# Substitutions in an antibody Fv modelled against a Caulobacter DUF6950 domain-containing protein

Target sequence: MIHPLDLRVQVAEATRAAFEGHAFAWGHYDCVRLAAFAALGMGYAPRLLRGGFYRTALGARRAIRRTGFASLEAAIDDLGLPRLGWAYALPSDIVALPSGEDWPALGVVMDQNHVLAFSNVDGLCRIARPAPSDIKILWSAPPCLKQP

Starting Fv: VH: QVQLQQSDAELVKPGASVKISCKASGYTSKVRIIHWVKQKPEQGLEWIGYIDIEYGLTKYNEKFKGKATLTADKSSSTAYMQLNSLTSEDSAVYFCKMVPESYWGQGTTLTVSS VL: DIVMTQSQKFMSTSLGNRVSVTCKASQNIQSHLAWFQQKPGQSPKTLIYSATTRHSGVPDRFTGSGSGTDFTLTINNVQSEDLAEYFCQQSAATPLTFGGGTKLEIK

Structure prediction before any mutation:
């Protein structure tokens, strides 16, 4: 039987393999898909994905609205993940990062000091070492043993 | 509602060790993190460290490394703090707190007296 | 370490008044902050977490505000049972430091 921390590490590594180095593309390689990939790996079923296909920023916002959520933060909260301070970060936790927009960027924790997220500089999915000031929200994602 | 029950007050001699317990019940979250906090009389609060009960993962305030050792028994949802090489400076009330529900234990008074 | 400063060690007020307890972080901690109340001889009680979210059972006369470095706990319509010491604590980085506390007294 896999230890819960080993699952977190395994999911974090799978998320990195799937996304690191890819260029941002709405509906394919975006922060919603990145966060959802990690959540699915931990056994959650994000309702966020039920908003349909999109290929643009506007399409992404419409897709979120079709799910009934007022914000990305609300959609992640819907998974039942508790919000904790950054000091509690574990592999495969989800973070909200500053984006300069109404909607936050999302990232996935690789370890206490590193997150996988799309870079504002070149649009590539990269591992970064954020300062505490870069972490708006941390959602703790313990293994989900049952489908929601 | 979450309840944290701490072990009884301790009177010990300098140089000894003590192990204080904190048993959690009534929690609903799958995340169970127990913090330990020191408070000397008429003074503020000092964070010692935490333990994630599920993983056994610990984080320590550097000031307390070597002084405090945090362990847990996952099956009983009980966290333990062992304090070693006790001196009069370790005389204090020690609290546990569980996160994310953020409820506190009643405190355990430790008196180190020669 | 992130230093949490509560510059007012003592505050005095009258019943029914509004008071504000302040807490300043040495660096931007977003909203990774909690407020606690501790009455004499008792364990702390959580009032606010995530800077602004009221803990279960806390009267709505307690409100938290601020983000980044400057945080405020506001107590409206102060009651006699609010005589206590108030602490902030950050959870952005280890060690999870507390402010020095603010003792509220009622004239």
């Amino acid at each position: 039987m896999i230890h819960p921390l080993d699952l977190r590490v395994q999911v974090a590594e799978a998320t990195r393999a799937a996304f690191e180095g890819h260029a941002f593309a709405w509906g394919h390689y975006d922060c919603v898909r990145l966060a959802a990939f990690a959540a699915l790996g931990m056994g959650y079923a994000p309702r966020l994905l039920r908003g349909g296909f999109y290929r643009t920023a506007l399409g992404a916002r419409r897709a979120i609205r079709r799910t009934g959520f007022a914000s990305l933060e609300a959609a992640i909260d819907d998974l039942g993940l508790p919000r904790l301070g950054w000091a509690y970060a574990l592999p495969s936790d989800i973070v909200a990062l500053p984006s300069g927009e109404d909607w936050p960027a999302l990232g996935v924790v690789m370890d206490q000091n590193h997150v996988l997220a799309f870079s504002n500089v070149d649009g590539l999915c990269r591992i970064a070492r954020p300062a505490p000031s870069d972490i708006k929200i941390l959602w703790s994602a313990p293994p989900c043993l049952k489908q929601p | 509602q979450v309840q944290l029950q701490q072990s009884d007050a301790e009177l010990v001699k300098p140089g000894a060790s003590v192990k204080i317990s904190c048993k959690a019940s009534g929690y609903t979250s799958k995340v169970r993190i127990i913090h330990w906090v020191k408070q000397k009389p008429e003074q503020g609060l000092e964070w010692i460290g935490y333990i994630d009960i599920e993983y056994g993962l610990t984080k320590y305030n550097e000031k307390f490394k070597g002084k405090a050792t945090l362990t847990a028994d996952k099956s009983s949802s009980t966290a333990y703090m062992q304090l070693n090489s006790l001196t009069s400076e370790d005389s204090a009330v020690y609290f546990c707190k569980m996160v994310p529900e953020s409820y506190w234990g009643q405190g355990t008074t430790l008196t180190v007296s020669s | 370490d992130i230093v949490m400063t509560q510059s007012q060690k003592f505050m005095s007020t009258s019943l029914g008044n509004r008071v504000s307890v302040t807490c300043k972080a040495s660096q931007n901690i977003q909203s990774h902050l909690a407020w606690f109340q501790q009455k004499p001889g008792q364990s702390p009680k959580t009032l606010i977490y995530s800077a602004t979210t009221r803990h279960s059972g806390v009267p709505d006369r307690f409100t938290g505000s601020g983000s980044g470095t400057d945080f405020t706990l506001t107590i409206n319509n102060v009651q006699s049972e609010d005589l206590a010491e108030y602490f902030c604590q950050q959870s952005a980085a280890t060690p999870l430091t507390f402010g020095g506390g603010t003792k509220l007294e009622i004239k």

The site centers on the target's Gly85, Trp86, Ala87 and Tyr88, with Ala87 and Tyr88 lying where the heavy and light chains meet. On the heavy-chain side are Pro4, Leu5 and Arg8 of the N-terminal helix, together with Pro82, Leu90 and Pro142. The light chain faces the stretch from Pro132 to Lys136.

Antibody residues carry the prefix H: (heavy) or L: (light) and are numbered sequentially along each chain; target residues have no prefix. Each variant is built on and compared with the reference, the best design up to that point. All structures, and all gains, losses and neutral effects, are computed rather than measured.

## Heavy-chain contacts around Tyr88

Variant 1 combines H:Tyr50 to Phe with H:Pro100 to Gly. The CDR-H2 tyrosine lies against Tyr88 and hydrogen bonds to the Ala87 backbone, while the CDR-H3 proline rests on Pro82. The pair is predicted to be neutral, and the reference is unchanged.

H:Phe50 keeps the Tyr88 contact without the hydrogen bond, and H:Gly100 makes no persistent contact. H:His35 loses its packing on Tyr88, but L:Ser91 gains some, and H:Lys59 settles against Gln112. The hydroxyl and the proline ring appear dispensable, perhaps because neighbors compensate.

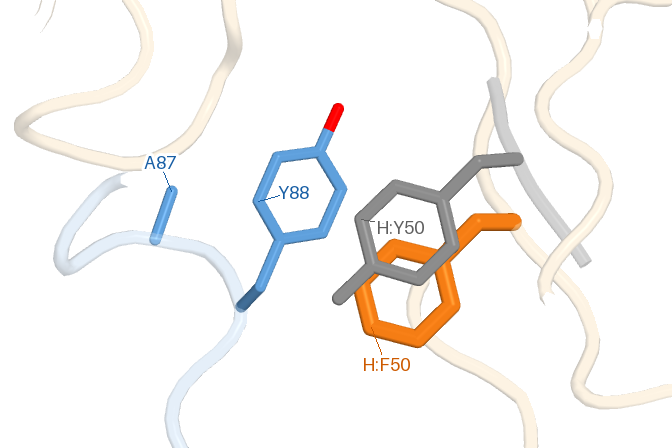
H:Tyr50 to Phe beside Ala87 and Tyr88, with the old side chain in gray, the new one in orange and target residues in blue. Each close-up shows one of several predicted models, with close polar atoms joined by dashes; only those that persist from model to model count as bonds in the text.

Variant 2 introduces H:Ile33 to His and H:Leu57 to Val. The CDR-H1 isoleucine packs against Tyr88, and the CDR-H2 leucine only grazes Leu90. Together they are expected to hurt binding, so neither is kept.

H:His33 still meets Tyr88, H:Val57 contacts Leu5, and H:Lys59 gains a hydrogen bond to the Ala87 backbone. These contacts do not explain the loss, although partly burying a polar imidazole in place of isoleucine could be costly.

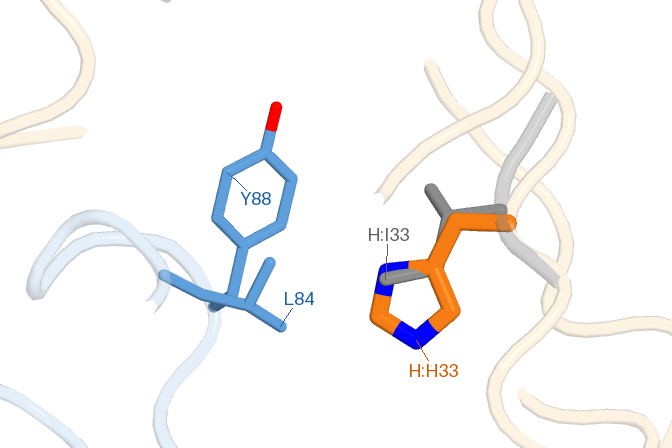
H:Ile33 to His, shown with Leu84 and Tyr88.

## CDR-L3 and the target's N-terminal helix

Variant 3 makes one substitution, L:Ala93 to Trp, at a CDR-L3 position in marginal contact with Ala87 and Pro132. It is predicted to destabilize the complex severely and is discarded.

No reliable binding pose emerges. The indole probably cannot fit without displacing neighboring L:Ser91 and L:Ala92, which form backbone hydrogen bonds with the target. A lightly contacting residue does not necessarily have room to grow.

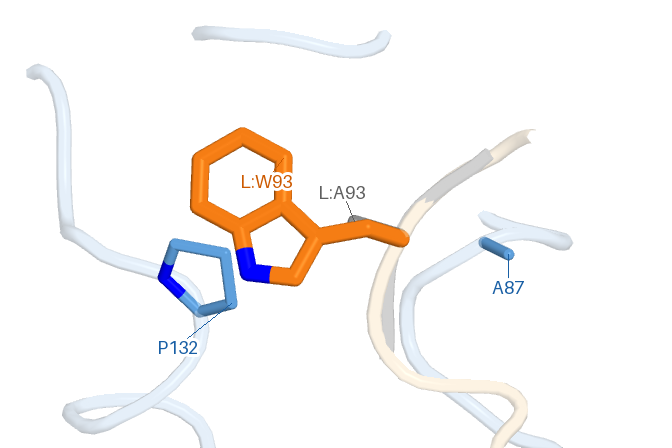
L:Ala93 to Trp, shown with Ala87 and Pro132.

Variant 4 carries H:Arg32 to Phe, H:Tyr55 to His and L:Thr94 to Val. The arginine has no persistent target contact, and the threonine brushes Ala87. The CDR-H2 tyrosine sits among Pro4, Leu5, Arg8 and Leu90 and hydrogen bonds to Arg8. This combination is predicted to be beneficial and becomes the reference.

H:His55 preserves the tyrosine's interactions with a smaller ring, and nearby H:Leu57 now packs on Leu90. H:Phe32 stays clear of the target, and L:Val94 remains peripheral. A closer fit of CDR-H2 is plausible, but no single substitution can be credited.

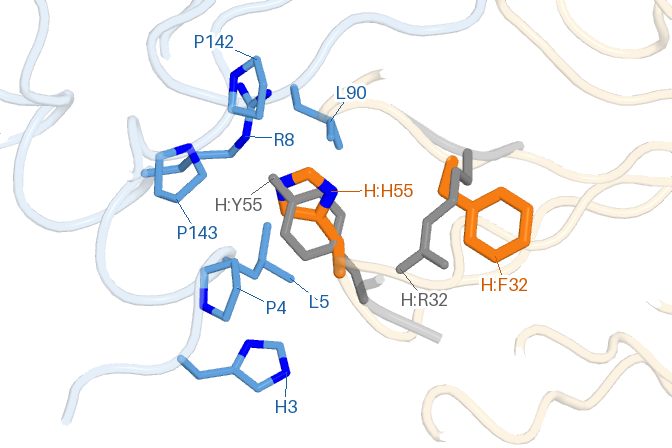
H:Tyr55 to His and H:Arg32 to Phe, shown with target residues including Pro4, Leu5, Arg8 and Leu90.

## The Gly85–Tyr88 segment and its surroundings

Variant 5 brings together H:Leu57 to Phe, L:His32 to Ser and L:Ser91 to Arg. The leucine contacts Leu5 and Leu90. The CDR-L1 histidine covers Gly85 and Trp86 and hydrogen bonds to the Ile135 backbone, while the serine pairs backbone to backbone with Trp86 and Ala87. The predicted effect is strongly deleterious, and the reference stands.

The complex cannot be modelled with confidence. Arginine may crowd the close backbone pairing, serine may leave Trp86 exposed, and phenylalanine may be too bulky; these possibilities cannot be separated.

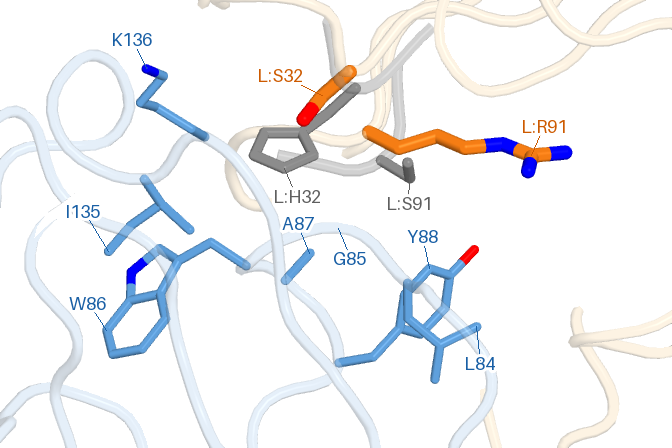
L:Ser91 to Arg and L:His32 to Ser, shown with target residues including Gly85, Trp86, Ala87 and Ile135.

Variant 6 pairs H:His55 to Tyr, restoring the starting residue, with L:His32 to Phe. The heavy-chain histidine contacts Pro4, Leu5, Arg8 and Leu90, and the light-chain one contacts Gly85, Trp86 and the Ile135 backbone. The pair is expected to hurt binding greatly and is not retained.

H:Tyr55 keeps the Arg8 hydrogen bond and also reaches His3, while H:Tyr50 regains its bond to Ala87. L:Phe32 loses the Ile135 hydrogen bond but packs on Gly85, Trp86, Ile135 and Ile137. Broader contact thus accompanies a poorer prediction, possibly because one or both larger rings strain the fit.

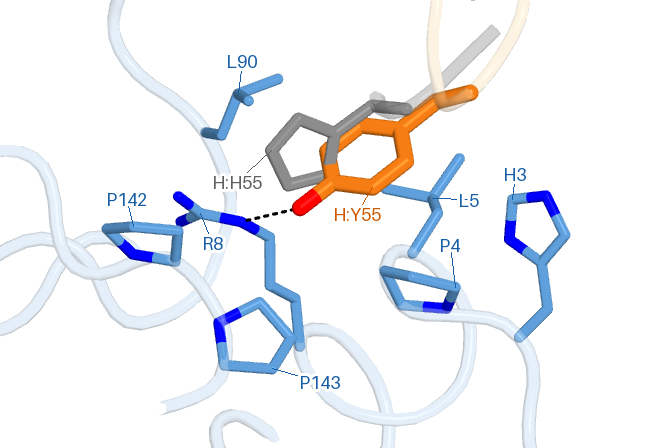
H:His55 to Tyr, shown with target residues including His3, Pro4, Leu5, Arg8 and Leu90.

Variant 7 tests L:Leu96 to Pro alone. This CDR-L3 leucine lies against Ala87 and Tyr88. A large destabilization of the complex is predicted, so leucine stays.

The variant yields no dependable pose. Proline probably both removes hydrophobic support from the center of the site and constrains the loop that pairs with the target backbone.

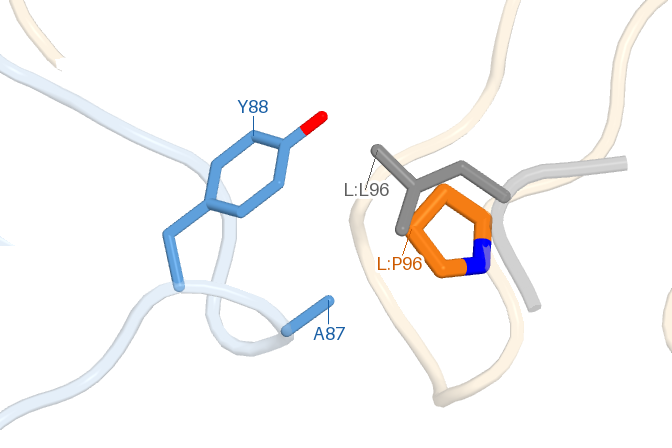
L:Leu96 to Pro, shown with Ala87 and Tyr88.

Variant 8 comprises H:Tyr50 to Asn, H:Leu57 to Val and L:Ala92 to Gly. In the reference, the tyrosine packs on Tyr88, the leucine meets Leu5 and Leu90, and the alanine forms a backbone hydrogen bond with Ala87. The set is predicted to be highly deleterious and is dropped.

H:Asn50 and H:Val57 make no lasting contact. L:Gly92 loses the hydrogen bond and only skims Trp86, Ala87 and Pro132. Losing the ring beside Tyr88 and loosening CDR-L3 are both plausible causes.

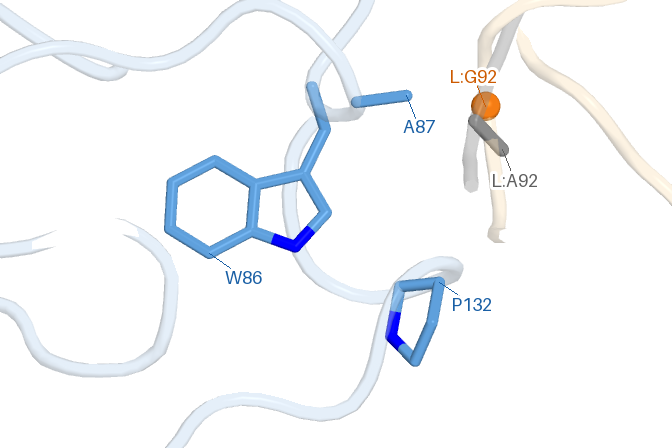
L:Ala92 to Gly, shown with Trp86, Ala87 and Pro132.

Variant 9 consists of L:Asn28 to Val, L:Ser91 to Thr and L:Val94 to Ala. The CDR-L1 asparagine rests on Ser133, the serine bonds through its backbone to Trp86 and Ala87, and the valine lightly touches Ala87. These substitutions are expected to hurt binding substantially, and none is carried forward.

No convincing pose is obtained. As in variant 5, L:Ser91 is enlarged, suggesting that even an added methyl may disturb the backbone pairing. Both variants contain other substitutions, however, so the inference is tentative.

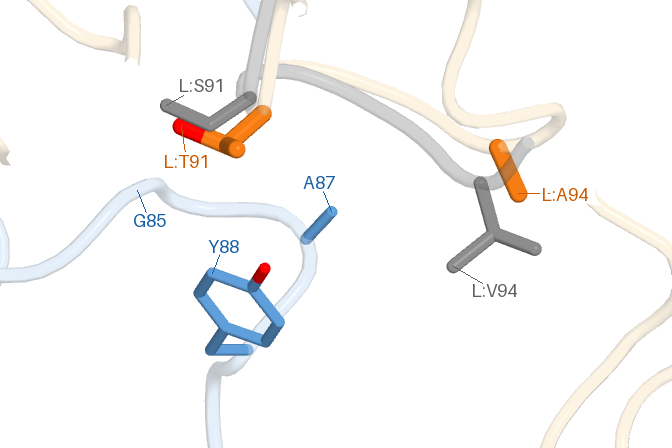
L:Ser91 to Thr and L:Val94 to Ala, shown with Gly85, Ala87 and Tyr88.

Variant 10 contains only L:His32 to Met, replacing the ring that covers Gly85 and Trp86 and hydrogen bonds to the Ile135 backbone. It is predicted to stabilize the complex and becomes the reference.

L:Met32 retains the Gly85 and Trp86 packing without the hydrogen bond. Its flexible, nonpolar side chain may follow this surface better than a rigid ring while covering more of it than serine. Loss of the Ile135 bond is therefore unlikely by itself to explain variant 5 or 6.

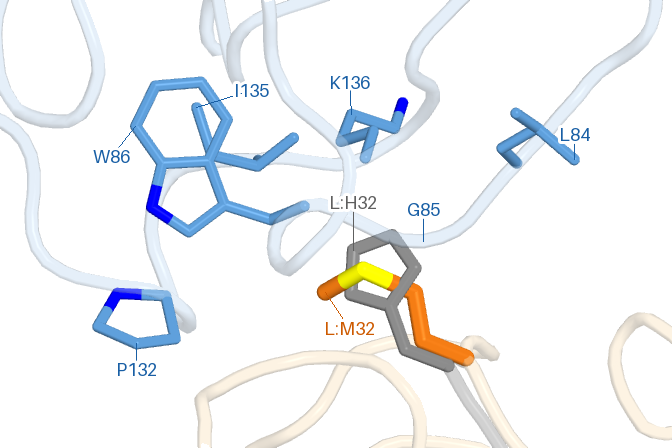
L:His32 to Met, shown with target residues including Gly85, Trp86 and Ile135.

## CDR-H2 beside Leu5, Arg8 and Leu90

Variant 11 combines H:Ile53 to Leu with H:Leu57 to Val. The isoleucine has no persistent target contact, whereas the leucine packs on Leu5 and Leu90. The pair is expected to help binding, and both enter the reference.

H:Leu53 also stays off the target, and H:Val57 only grazes Leu5 and Leu90. The contacts do not account for the gain, which may involve the shape of the loop. Valine at H:57 also occurs in variants 2 and 8, so its companions or context probably explain those losses.

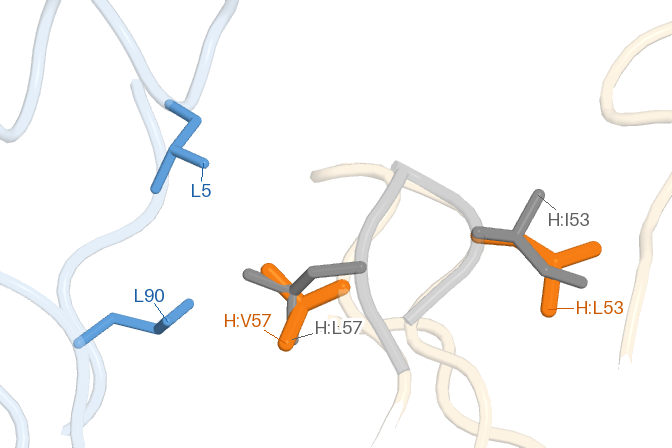
H:Leu57 to Val and H:Ile53 to Leu, shown with Leu5 and Leu90.

Variant 12 introduces H:Tyr50 to Ile and H:Asp52 to Arg. Here the tyrosine contacts Tyr88 and hydrogen bonds to the Ala87 backbone, and the aspartate lies at the edge of Leu90. The prediction is deleterious, leaving the reference in place.

H:Ile50 keeps the Tyr88 packing, and H:Lys59 bonds to the Ala87 backbone instead. H:Arg52 packs on Leu90 and hydrogen bonds to Ser140 and the Tyr88 backbone, but brings positive charge close to Arg8. H:His55 loses its contacts with Pro4 and Arg8, including the hydrogen bond. Repulsion and this disruption may outweigh the new bonds, although the missing ring at H:50 could contribute.

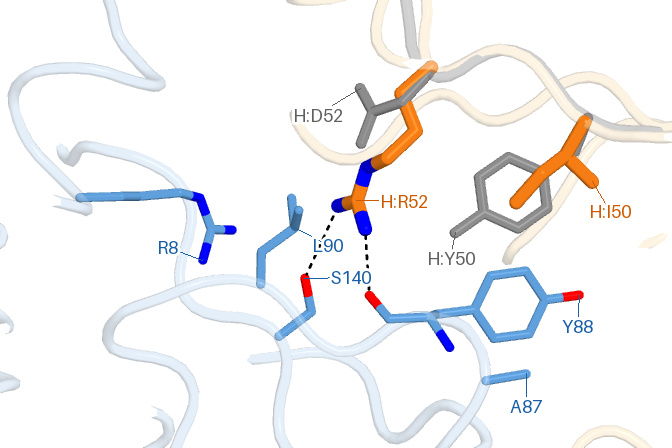
H:Asp52 to Arg and H:Tyr50 to Ile, shown with Arg8, Ala87, Tyr88, Leu90 and Ser140.

## Contacts with Ala87 and the flanking prolines

Variant 13 pairs H:Pro100 to Asn with L:Leu96 to Phe. The proline contacts Pro82, and the leucine contacts Ala87 and Tyr88. The complex is predicted to be markedly destabilized, and neither substitution is adopted.

No pose can be assigned with confidence. Because H:Pro100 is replaced without a net penalty in variant 1, crowding by L:Phe96 seems the likelier cause, though an effect of asparagine is not excluded.

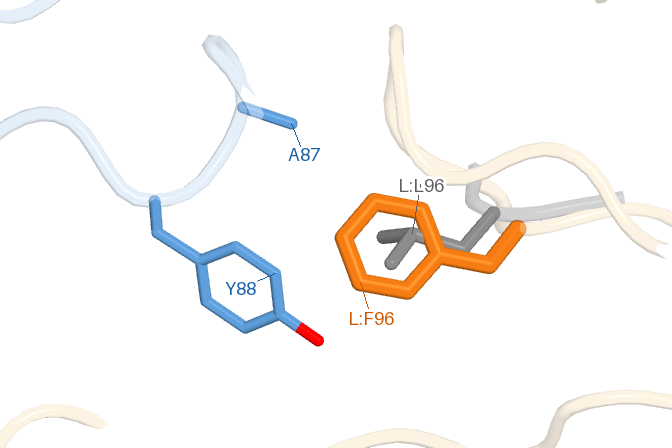
L:Leu96 to Phe, shown with Ala87 and Tyr88.

Variant 14 carries H:Lys30 to Val and L:Ala92 to Phe. The CDR-H1 lysine lies against Pro142, and the alanine bonds through its backbone to Ala87. The pair is expected to hurt binding and is set aside.

H:Val30 still touches Pro142. L:Phe92 keeps the backbone bond and adds packing on Trp86, Pro132 and Ile135, while H:His55 loses contact with Leu5. The added bulk may tilt the Fv, but the cause is unresolved.

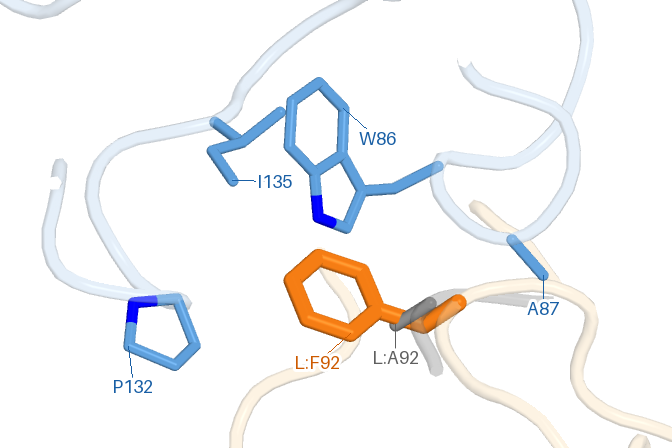
L:Ala92 to Phe, shown with Trp86, Ala87, Pro132 and Ile135.

## The interface as a whole

The best design is variant 11, which accumulates H:Arg32 to Phe, H:Ile53 to Leu, H:Tyr55 to His, H:Leu57 to Val, L:His32 to Met and L:Thr94 to Val. Its interface is modelled with confidence, and it is predicted to bind far better than the starting Fv.

Final Fv: VH: QVQLQQSDAELVKPGASVKISCKASGYTSKVFIIHWVKQKPEQGLEWIGYIDLEHGVTKYNEKFKGKATLTADKSSSTAYMQLNSLTSEDSAVYFCKMVPESYWGQGTTLTVSS VL: DIVMTQSQKFMSTSLGNRVSVTCKASQNIQSMLAWFQQKPGQSPKTLIYSATTRHSGVPDRFTGSGSGTDFTLTINNVQSEDLAEYFCQQSAAVPLTFGGGTKLEIK

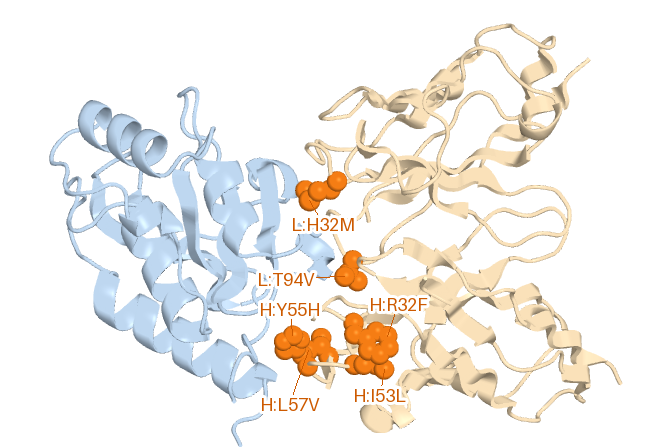
The final complex, with the target in pale blue, the Fv in pale orange and side chains that differ from the start as orange spheres.

The predictions favor a close, mostly hydrophobic fit around Gly85–Tyr88. Tyr88 is enclosed by H:Ile33, H:Val99, L:Leu96, the hydrogen-bonding H:His35 and an aromatic ring at H:50, whose hydroxyl appears optional. Small residues at L:91 to L:93 (Ser, Ala and Ala) seem to let CDR-L3 pair with the backbone of Trp86 and Ala87. Flexible methionine at L:32 is favored over Gly85 and Trp86, and is the only gain traced to a single substitution.

Toward the N-terminal helix, the favored combination has a compact hydrogen-bonding ring, histidine, at H:55 and a modest aliphatic residue at H:57. At the margins, H:Lys30, H:Val31 and H:Pro100 meet Pro82 or Pro142, while L:Asn28 and L:Gln30 meet Ser133 to Lys136.

The predictions most clearly disfavor tryptophan at L:93 and proline at L:96. Evidence from combined substitutions also argues against enlarging L:91 or L:96, placing glycine or a bulky ring at L:92, removing the ring at H:50, and bringing positive charge near Arg8. On this target, additional contacts are not in themselves a sign of stronger predicted binding.